# Binder variants against Lentzea spermidine synthase

The target is spermidine synthase from Lentzea, possibly a single domain of it: MRFETVERRRVRFGMADVEQDRDRREAWLISVDGTPQSYVDLLDPASLPFDVMRRVADVIDALPPGPVNALHIGGAACSLPRYVQHVRRGSDQLVVDFDGDLVDLVNAHLPLPAGISVRVENGLDTIRSARDLDLIVVDAFEGGSMPEEFASTEFHRHVSEALTGDRTYIVNVLDQPGLRTTTRLIDAISAQFGVPLVIADLGVLAGTGTGNVVLVSTKATLPVAELEARAREARFPASVSVGL

The starting minibinder is: SQQVYINILKQFPSEEQLKTILELLDNGDYEGARKYVERVINPSILWDVMVILERLIEAIIEES

A model of the two together, with the target as the first chain:
């Protein structure tokens, strides 16, 4: 993997780098404080090299087809929103990110397709007035972790009130052995939605290191056995289960 | 420059895994480090860690 730095800029939460993939001239890596945040291939939105994003995409692919009205909290480079727009033409998607300097930097290099809007907002404020959404995705990180407020009962009450139809809610969290953040999220989600589906590395569940946990709540019928089989057959297997 | 990437890298593996990665790199066994990381790092963060590892290897080679 070879990247060429195109721009470096101080942003709200650190030093951001915009880098171009040397092997894919329309593919970009966004990093903050040297940590990769997002990879976007403008010519191939289905290119999702982060395994966790592939897992989220697999869940979305299993939902009933058709365009969605979506809110994304975090994910300023919009790799997942671009994927959704690609496979669900006609979708209306709002991305909110609190780091306005990062949003400006990304927008200078990565043009957005029609149907995706980005606002510089605190997702905690946005959710209070959000309504009539099919899909909410939380992919929020500040300094390498999800802010505690996004795991609160109050936040999840607003999420529940904003959703309609199948009321699909997805959270991506990076967690550590002990799964403290995941446990708080499950409690808060369960209060509003019932026990969520949990998608995680086998090693994360066994307590053998840091990794992402994806939490899913939806009224849609998900093919859990097929999702689990697909995850187990992946190059790097994952668990799919209701709760922990 | 090396130290920057070491500081970033240490956030993800266990202390024992980090020690093994750094020993392999100190011995110039870059392919061994890549294979070890692919084997032990949780897949959800593997791509992130591999990007950081490759930057560290490049920094080591440039500074040698």
């Amino acid at each position: 993997m070879r990247f060429e730095t195109v721009e470096r800029r101080r942003v709200r939460f650190g030093m951001a780098d915009v880098e171009q993939d040397r092997d894919r001239r329309e593919a970009w890596l966004i990093s903050v404080d040297g940590t990769p945040q997002s990879y976007v291939d403008l010519l191939d939105p289905a290119s999702l090299p982060f395994d966790v994003m592939r897992r989220v995409a697999d869940v979305i692919d299993a939902l009933p087809p058709g365009p969605v009205n979506a809110l994304h909290i975090g994910g300023a480079a919009c790799s997942l929103p671009r994927y959704v727009q690609h496979v669900r033409r006609g979708s209306d998607q709002l991305v909110v990110d609190f780091d306005g300097d990062l949003v400006d930097l990304v927008n200078a290099h990565l043009p957005l397709p029609a149907g995706i809007s980005v606002r510089v907002e605190n997702g905690l404020d946005t959710i209070r007035s959000a309504r009539d959404l099919d899909l909410i995705v939380v992919d929020a990180f500040e300094g390498g972790s999800m802010p505690e407020e996004f795991a609160s009962t109050e936040f999840h009450r607003h999420v529940s009130e904003a959703l309609t139809g199948d009321r699909t809610y997805i959270v991506n969290v990076l967690d550590q052995p002990g799964l403290r953040t995941t446990t708080r999220l499950i409690d808060a989600i369960s209060a509003q939605f019932g026990v969520p589906l949990v998608i995680a590395d086998l090693g994360v569940l066994a307590g053998t290191g840091t990794g992402n946990v994806v939490l899913v709540s939806t009224k849609a019928t998900l093919p859990v056995a097929e999702l689990e089989a697909r995850a187990r057959e992946a190059r790097f297997p994952a668990s799919v289960s209701v709760g922990l | 420059s090396q130290q920057v990437y070491i500081n970033i890298l240490k956030q993800f593996p266990s202390e024992e895994q980090l020690k093994t990665i750094l020993e392999l790199l100190d011995n110039g066994d870059y392919e061994g480090a890549r294979k070890y990381v692919e084997r032990v790092i949780n897949p959800s963060i593997l791509w992130d860690v591999m990007v950081i590892l490759e930057r560290l290897i490049e920094a080591i080679i440039e500074e040698s």

All structures and binding outcomes here are computed rather than measured.

## The loop after the binder's first helix

F12W enlarges the binder's Phe12, a loop residue that only grazes the target's Thr35, Leu174 and Thr210. The F12W variant probably binds less strongly than the starting design, which remains the parent sequence. It has no reliable modeled position on the target, so one can only infer that the larger indole ring fits poorly here.

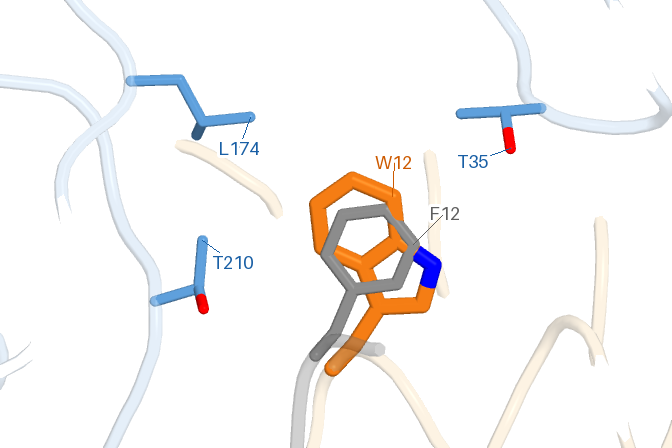
F12W beside target Thr35, Leu174 and Thr210, with the old side chain in gray, the new one in orange and target residues in blue. Dashes in these pictures mark polar contacts in a single prediction; the description keeps to bonds found in a majority of the models.

## Along the binder's helix 4

R55Q removes the charge from the binder's Arg55, which forms a salt bridge with target Glu19 and a hydrogen bond to the backbone of target Gly34. After R55Q, the binder likely binds much more loosely. No dependable complex emerges. Glutamine can still donate hydrogen bonds, so the missing charge opposite Glu19 is the probable cause.

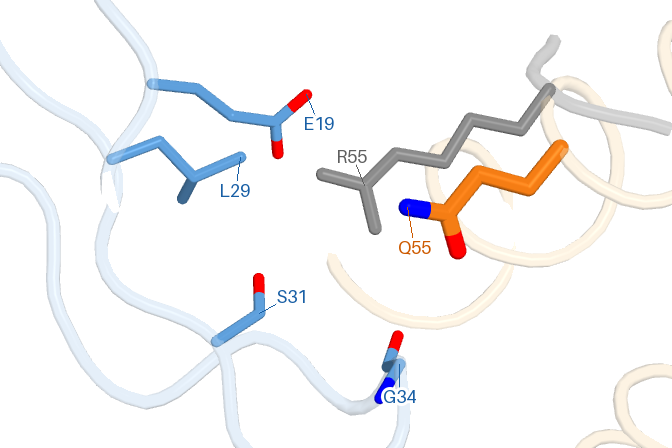
R55Q with target Glu19, Leu29, Ser31 and Gly34.

S44E puts glutamate at the binder's Ser44, near the start of the helix. This serine hydrogen-bonds to target Asp201 through both backbone and side chain, and it rests against target Asn212 while bonding to that residue's backbone. When S44E is modeled, the complex is strongly destabilized. The new contacts are uncertain, but a longer, negative side chain would plausibly crowd the site and repel Asp201.

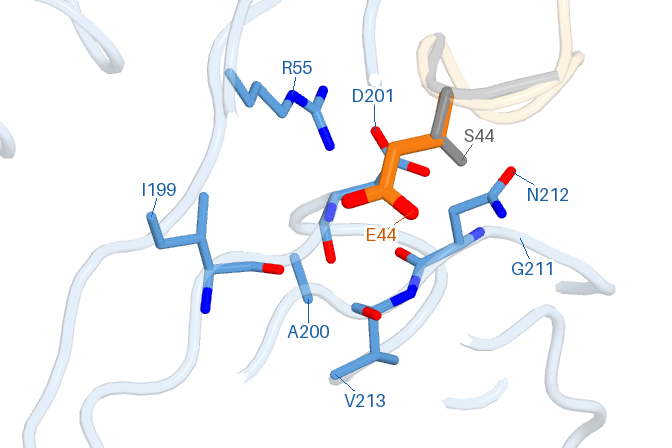
S44E laid onto the parent's pose, near target Asp201, Gly211 and Asn212.

L46E places a charge at the binder's Leu46, which lies against target Phe236. Here's what L46E does to this binder: it sharply lowers predicted affinity. The variant cannot be placed with confidence. A carboxylate is costly to strip of water and is presumably a poor partner for the aromatic ring.

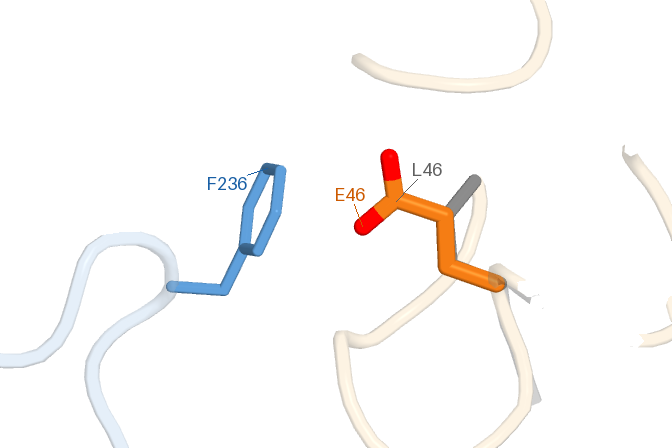
L46E laid onto the parent's pose, beside target Phe236.

L46M offers the same target Phe236 a methionine in place of the binder's leucine. This variant probably binds far less strongly, and its bound position is also unresolved. Since methionine is nonpolar too, hydrophobicity alone seems insufficient. Both results suggest a need for leucine's branched, less flexible shape.

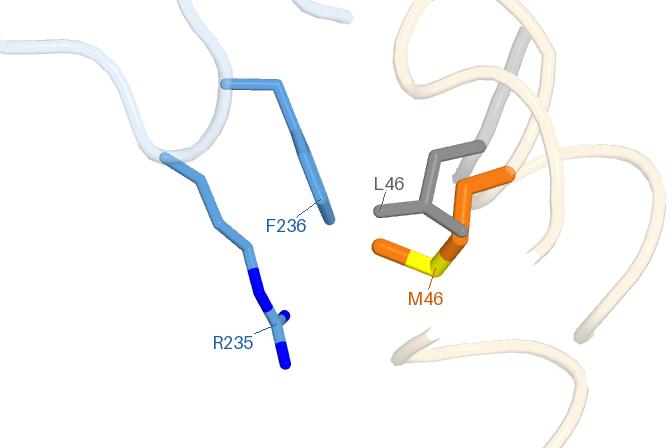
L46M with target Arg235 and Phe236.

## Helix 1 against the target's Gly34 loop

I8A trims the binder's Ile8, a helix 1 residue in contact with target Gly34. After I8A, the binder likely binds much tighter, and this variant becomes the parent sequence. Ala8 still touches Gly34, and its neighbors join in: binder Tyr5 meets Gly34, binder Gln11 hydrogen-bonds to target Thr35, and binder Phe12 settles against Thr35. The binder's Arg55 loses its hydrogen bond to Gly34. The smaller side chain, which also favors helix formation, may let helix 1 sit more snugly against the loop.

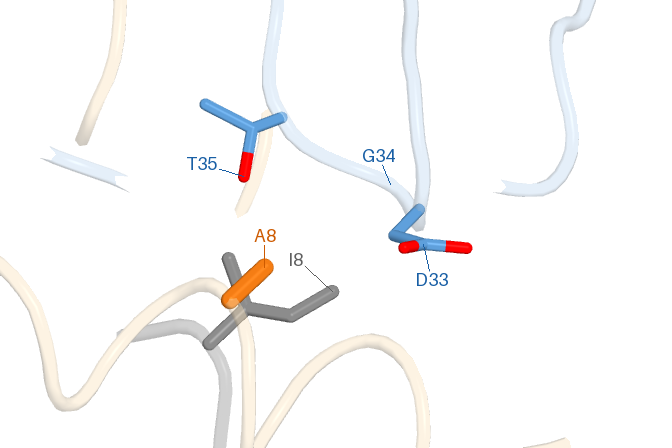
I8A with target Asp33, Gly34 and Thr35.

## The start of helix 4 and the target's Asp201

S44P puts proline at the binder's Ser44, the hydrogen-bonding partner of target Asp201 and Asn212. When S44P is modeled, the complex is greatly destabilized relative to the new parent. No trustworthy arrangement is found. Proline has neither a backbone NH nor a hydroxyl, so it probably forfeits the bonds that serine makes.

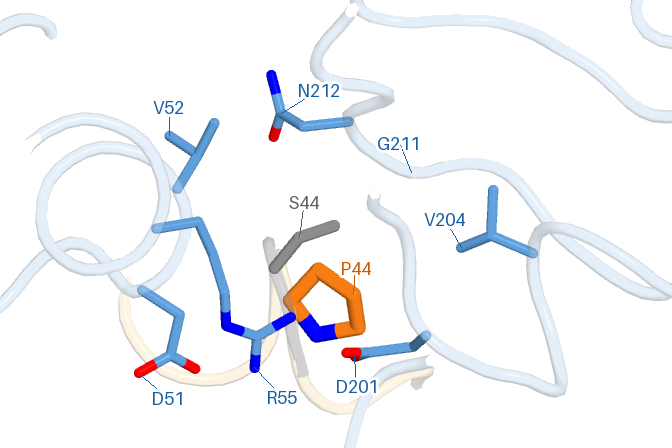
S44P with target Asp201, Val204, Gly211 and Asn212.

P43F replaces the binder's Pro43, which nestles against target Asp201 and Phe236. The mutation lowers predicted affinity by a wide margin. Phe43 contacts target Phe236 and Pro237, and its backbone hydrogen-bonds to Asp201. However, the binder's Asn42 loses its contacts with target Asp201 and Gly203, along with its bond to the backbone of target Gly209. Proline's compact, rigid ring may hold this junction in shape, which seems to matter more than the added contacts.

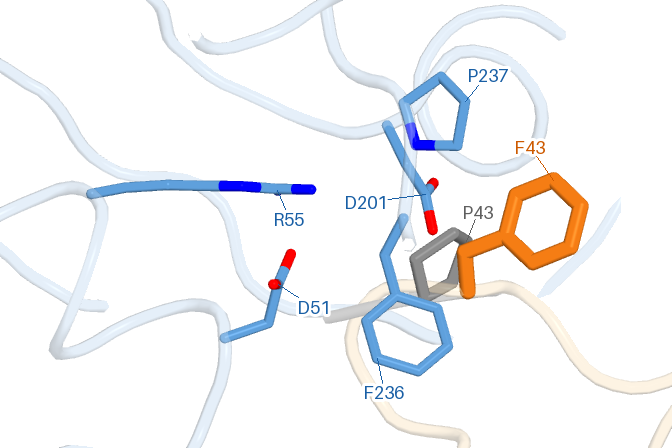
P43F with target Asp201, Phe236 and Pro237.

S44N exchanges the hydroxyl of binder Ser44, bonded to target Asp201 and Asn212, for an amide. The S44N variant probably binds much less strongly. Its placement is too uncertain to read contacts from. Asparagine is neutral and can hydrogen-bond, so the site appears to select for size and geometry as well as polarity.

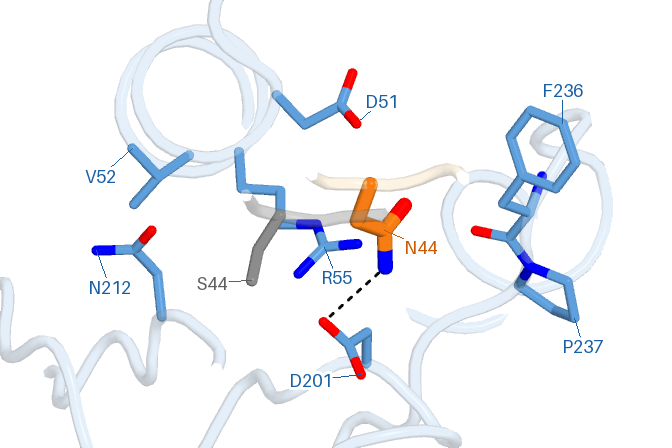
S44N with target Asp51, Val52, Asp201 and Asn212.

N42K changes the binder's Asn42, in the loop leading into helix 4. It lies against target Asp201, Gly203 and Val204 and hydrogen-bonds to the target backbone at Gly209 and Thr210. After N42K, the binder likely binds far more loosely, with no well-defined binding mode. A long, flexible lysine probably cannot reproduce the short amide's bonds. The parent sequence still carries only I8A.

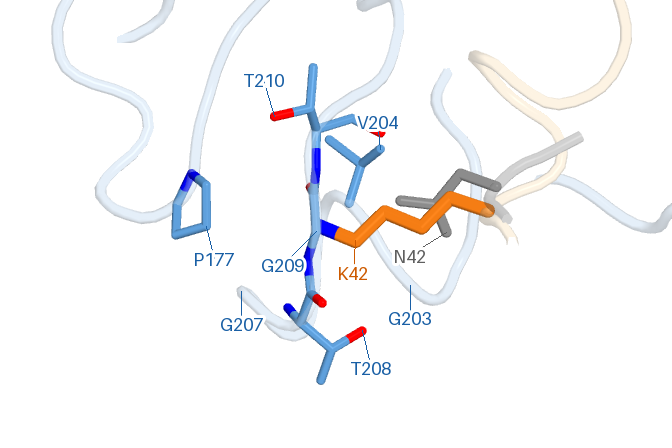
N42K laid onto the parent's pose, near target Gly203, Val204, Gly209 and Thr210.

## Polar side chains on helix 4

R55K substitutes lysine for the binder's Arg55, which in this parent forms a salt bridge with target Glu19. When R55K is modeled, the complex is stabilized, and the mutation is carried forward. Lys55 keeps the salt bridge. Together with R55Q, this suggests that positive charge is what matters, although the contacts do not explain lysine's advantage over arginine.

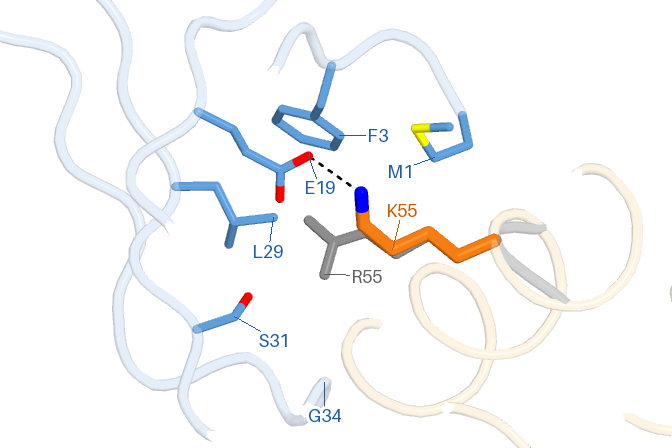
R55K with target Glu19, Leu29, Ser31 and Gly34.

D48T makes the binder's Asp48, which sits against target Phe50, a neutral threonine. Here's what D48T does to this binder: it raises predicted affinity, so it joins I8A and R55K in the parent sequence. Thr48 contacts target Pro36 instead. Its methyl group may suit these nonpolar surroundings, and the binder may also be spared the cost of partly burying a charge.

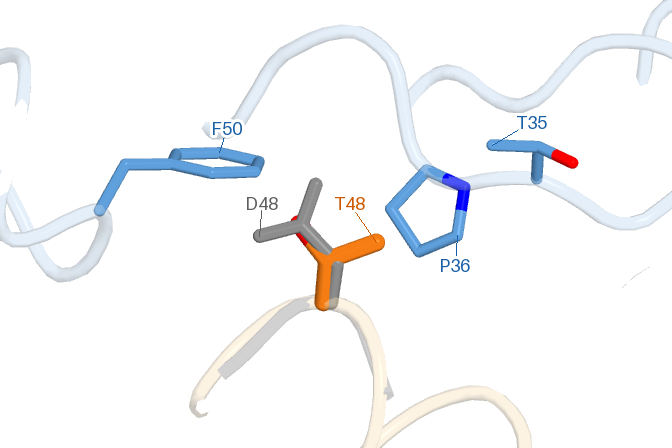
D48T with target Thr35, Pro36 and Phe50.

S44A removes just the hydroxyl through which binder Ser44 engages target Asp201 and Asn212. The S44A variant probably binds far less strongly. Ala44 retains the backbone hydrogen bond to Asp201 but loses the side-chain bond and all contact with Asn212. Binder Asn42 also loses its bond to target Gly209, while the backbone of binder Phe12 gains one to target Thr210. Because alanine adds no bulk, this is the clearest sign that the hydroxyl itself matters.

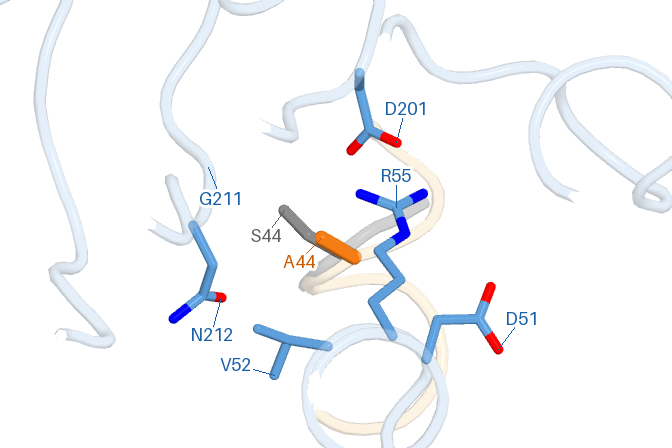
S44A with target Asp201, Gly211 and Asn212.

## Helix 1 beside the target's Asp33 to Thr35

Q11S shortens the binder's Gln11, which hydrogen-bonds to target Thr35. After Q11S, the binder likely binds about as before, and the parent keeps glutamine. Ser11 loses that bond and only brushes target Thr210. The bond may contribute little overall, as is common when water can satisfy both partners.

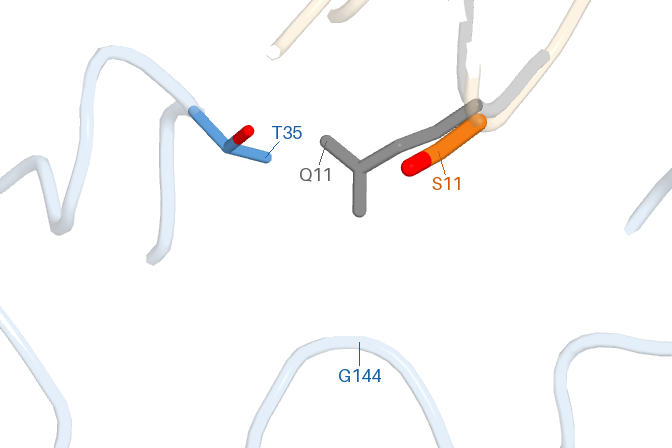
Q11S with target Thr35 and Gly144.

A8Q lengthens the binder's Ala8, which touches target Gly34. When A8Q is modeled, the complex is destabilized, so alanine stays. Gln8 reaches target Asp33 as well as Gly34, but binder Tyr5 loses its contact with Gly34. Like isoleucine, glutamine may be too large for helix 1 to seat closely.

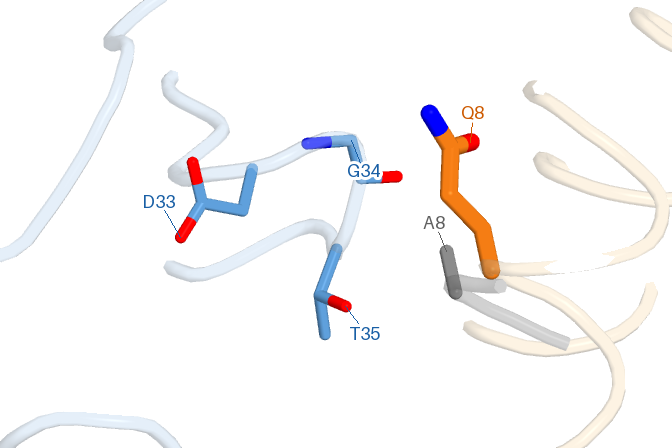
A8Q with target Asp33, Gly34 and Thr35.

## The interface as a whole

The best design carries I8A, D48T and R55K and is predicted to bind far more strongly than the starting one: SQQVYINALKQFPSEEQLKTILELLDNGDYEGARKYVERVINPSILWTVMVILEKLIEAIIEES

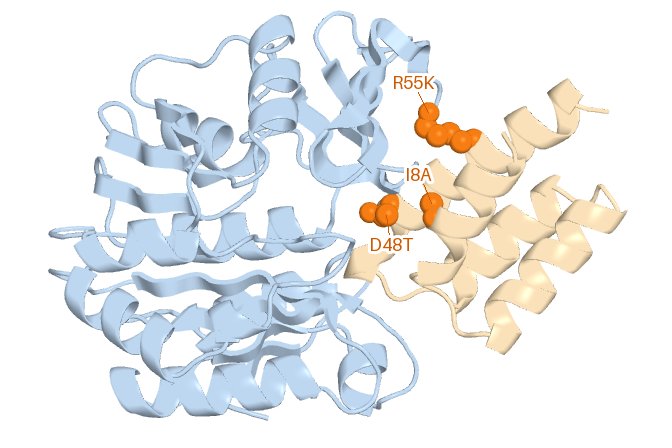
The whole complex, with the target in pale blue, the binder in pale orange and the side chains changed by I8A, D48T and R55K as orange spheres.

The predictions favor a precise fit where the binder's helix 4 begins: a short amide at Asn42 for the target backbone, a rigid Pro43, a small hydroxyl at Ser44 for target Asp201 and Asn212, and a branched Leu46 against target Phe236. Farther along, they favor neutral threonine over aspartate at binder position 48 and a positive charge, preferably lysine, at 55 facing target Glu19. The binder's Trp47 covers a largely nonpolar target patch of Met1, Phe3, Leu29, Tyr39, Pro49 and Phe50, and its Ile45, Met50, Val51 and Ile52 add further packing, though no variant tests these positions.

On the binder's helix 1, the predictions favor a small residue at position 8 and accept glutamine or serine at 11. They argue against extra bulk at binder positions 8, 12 and 43, a neutral glutamine at 55, and every substitution tried at 42, 44 and 46, even the seemingly conservative ones.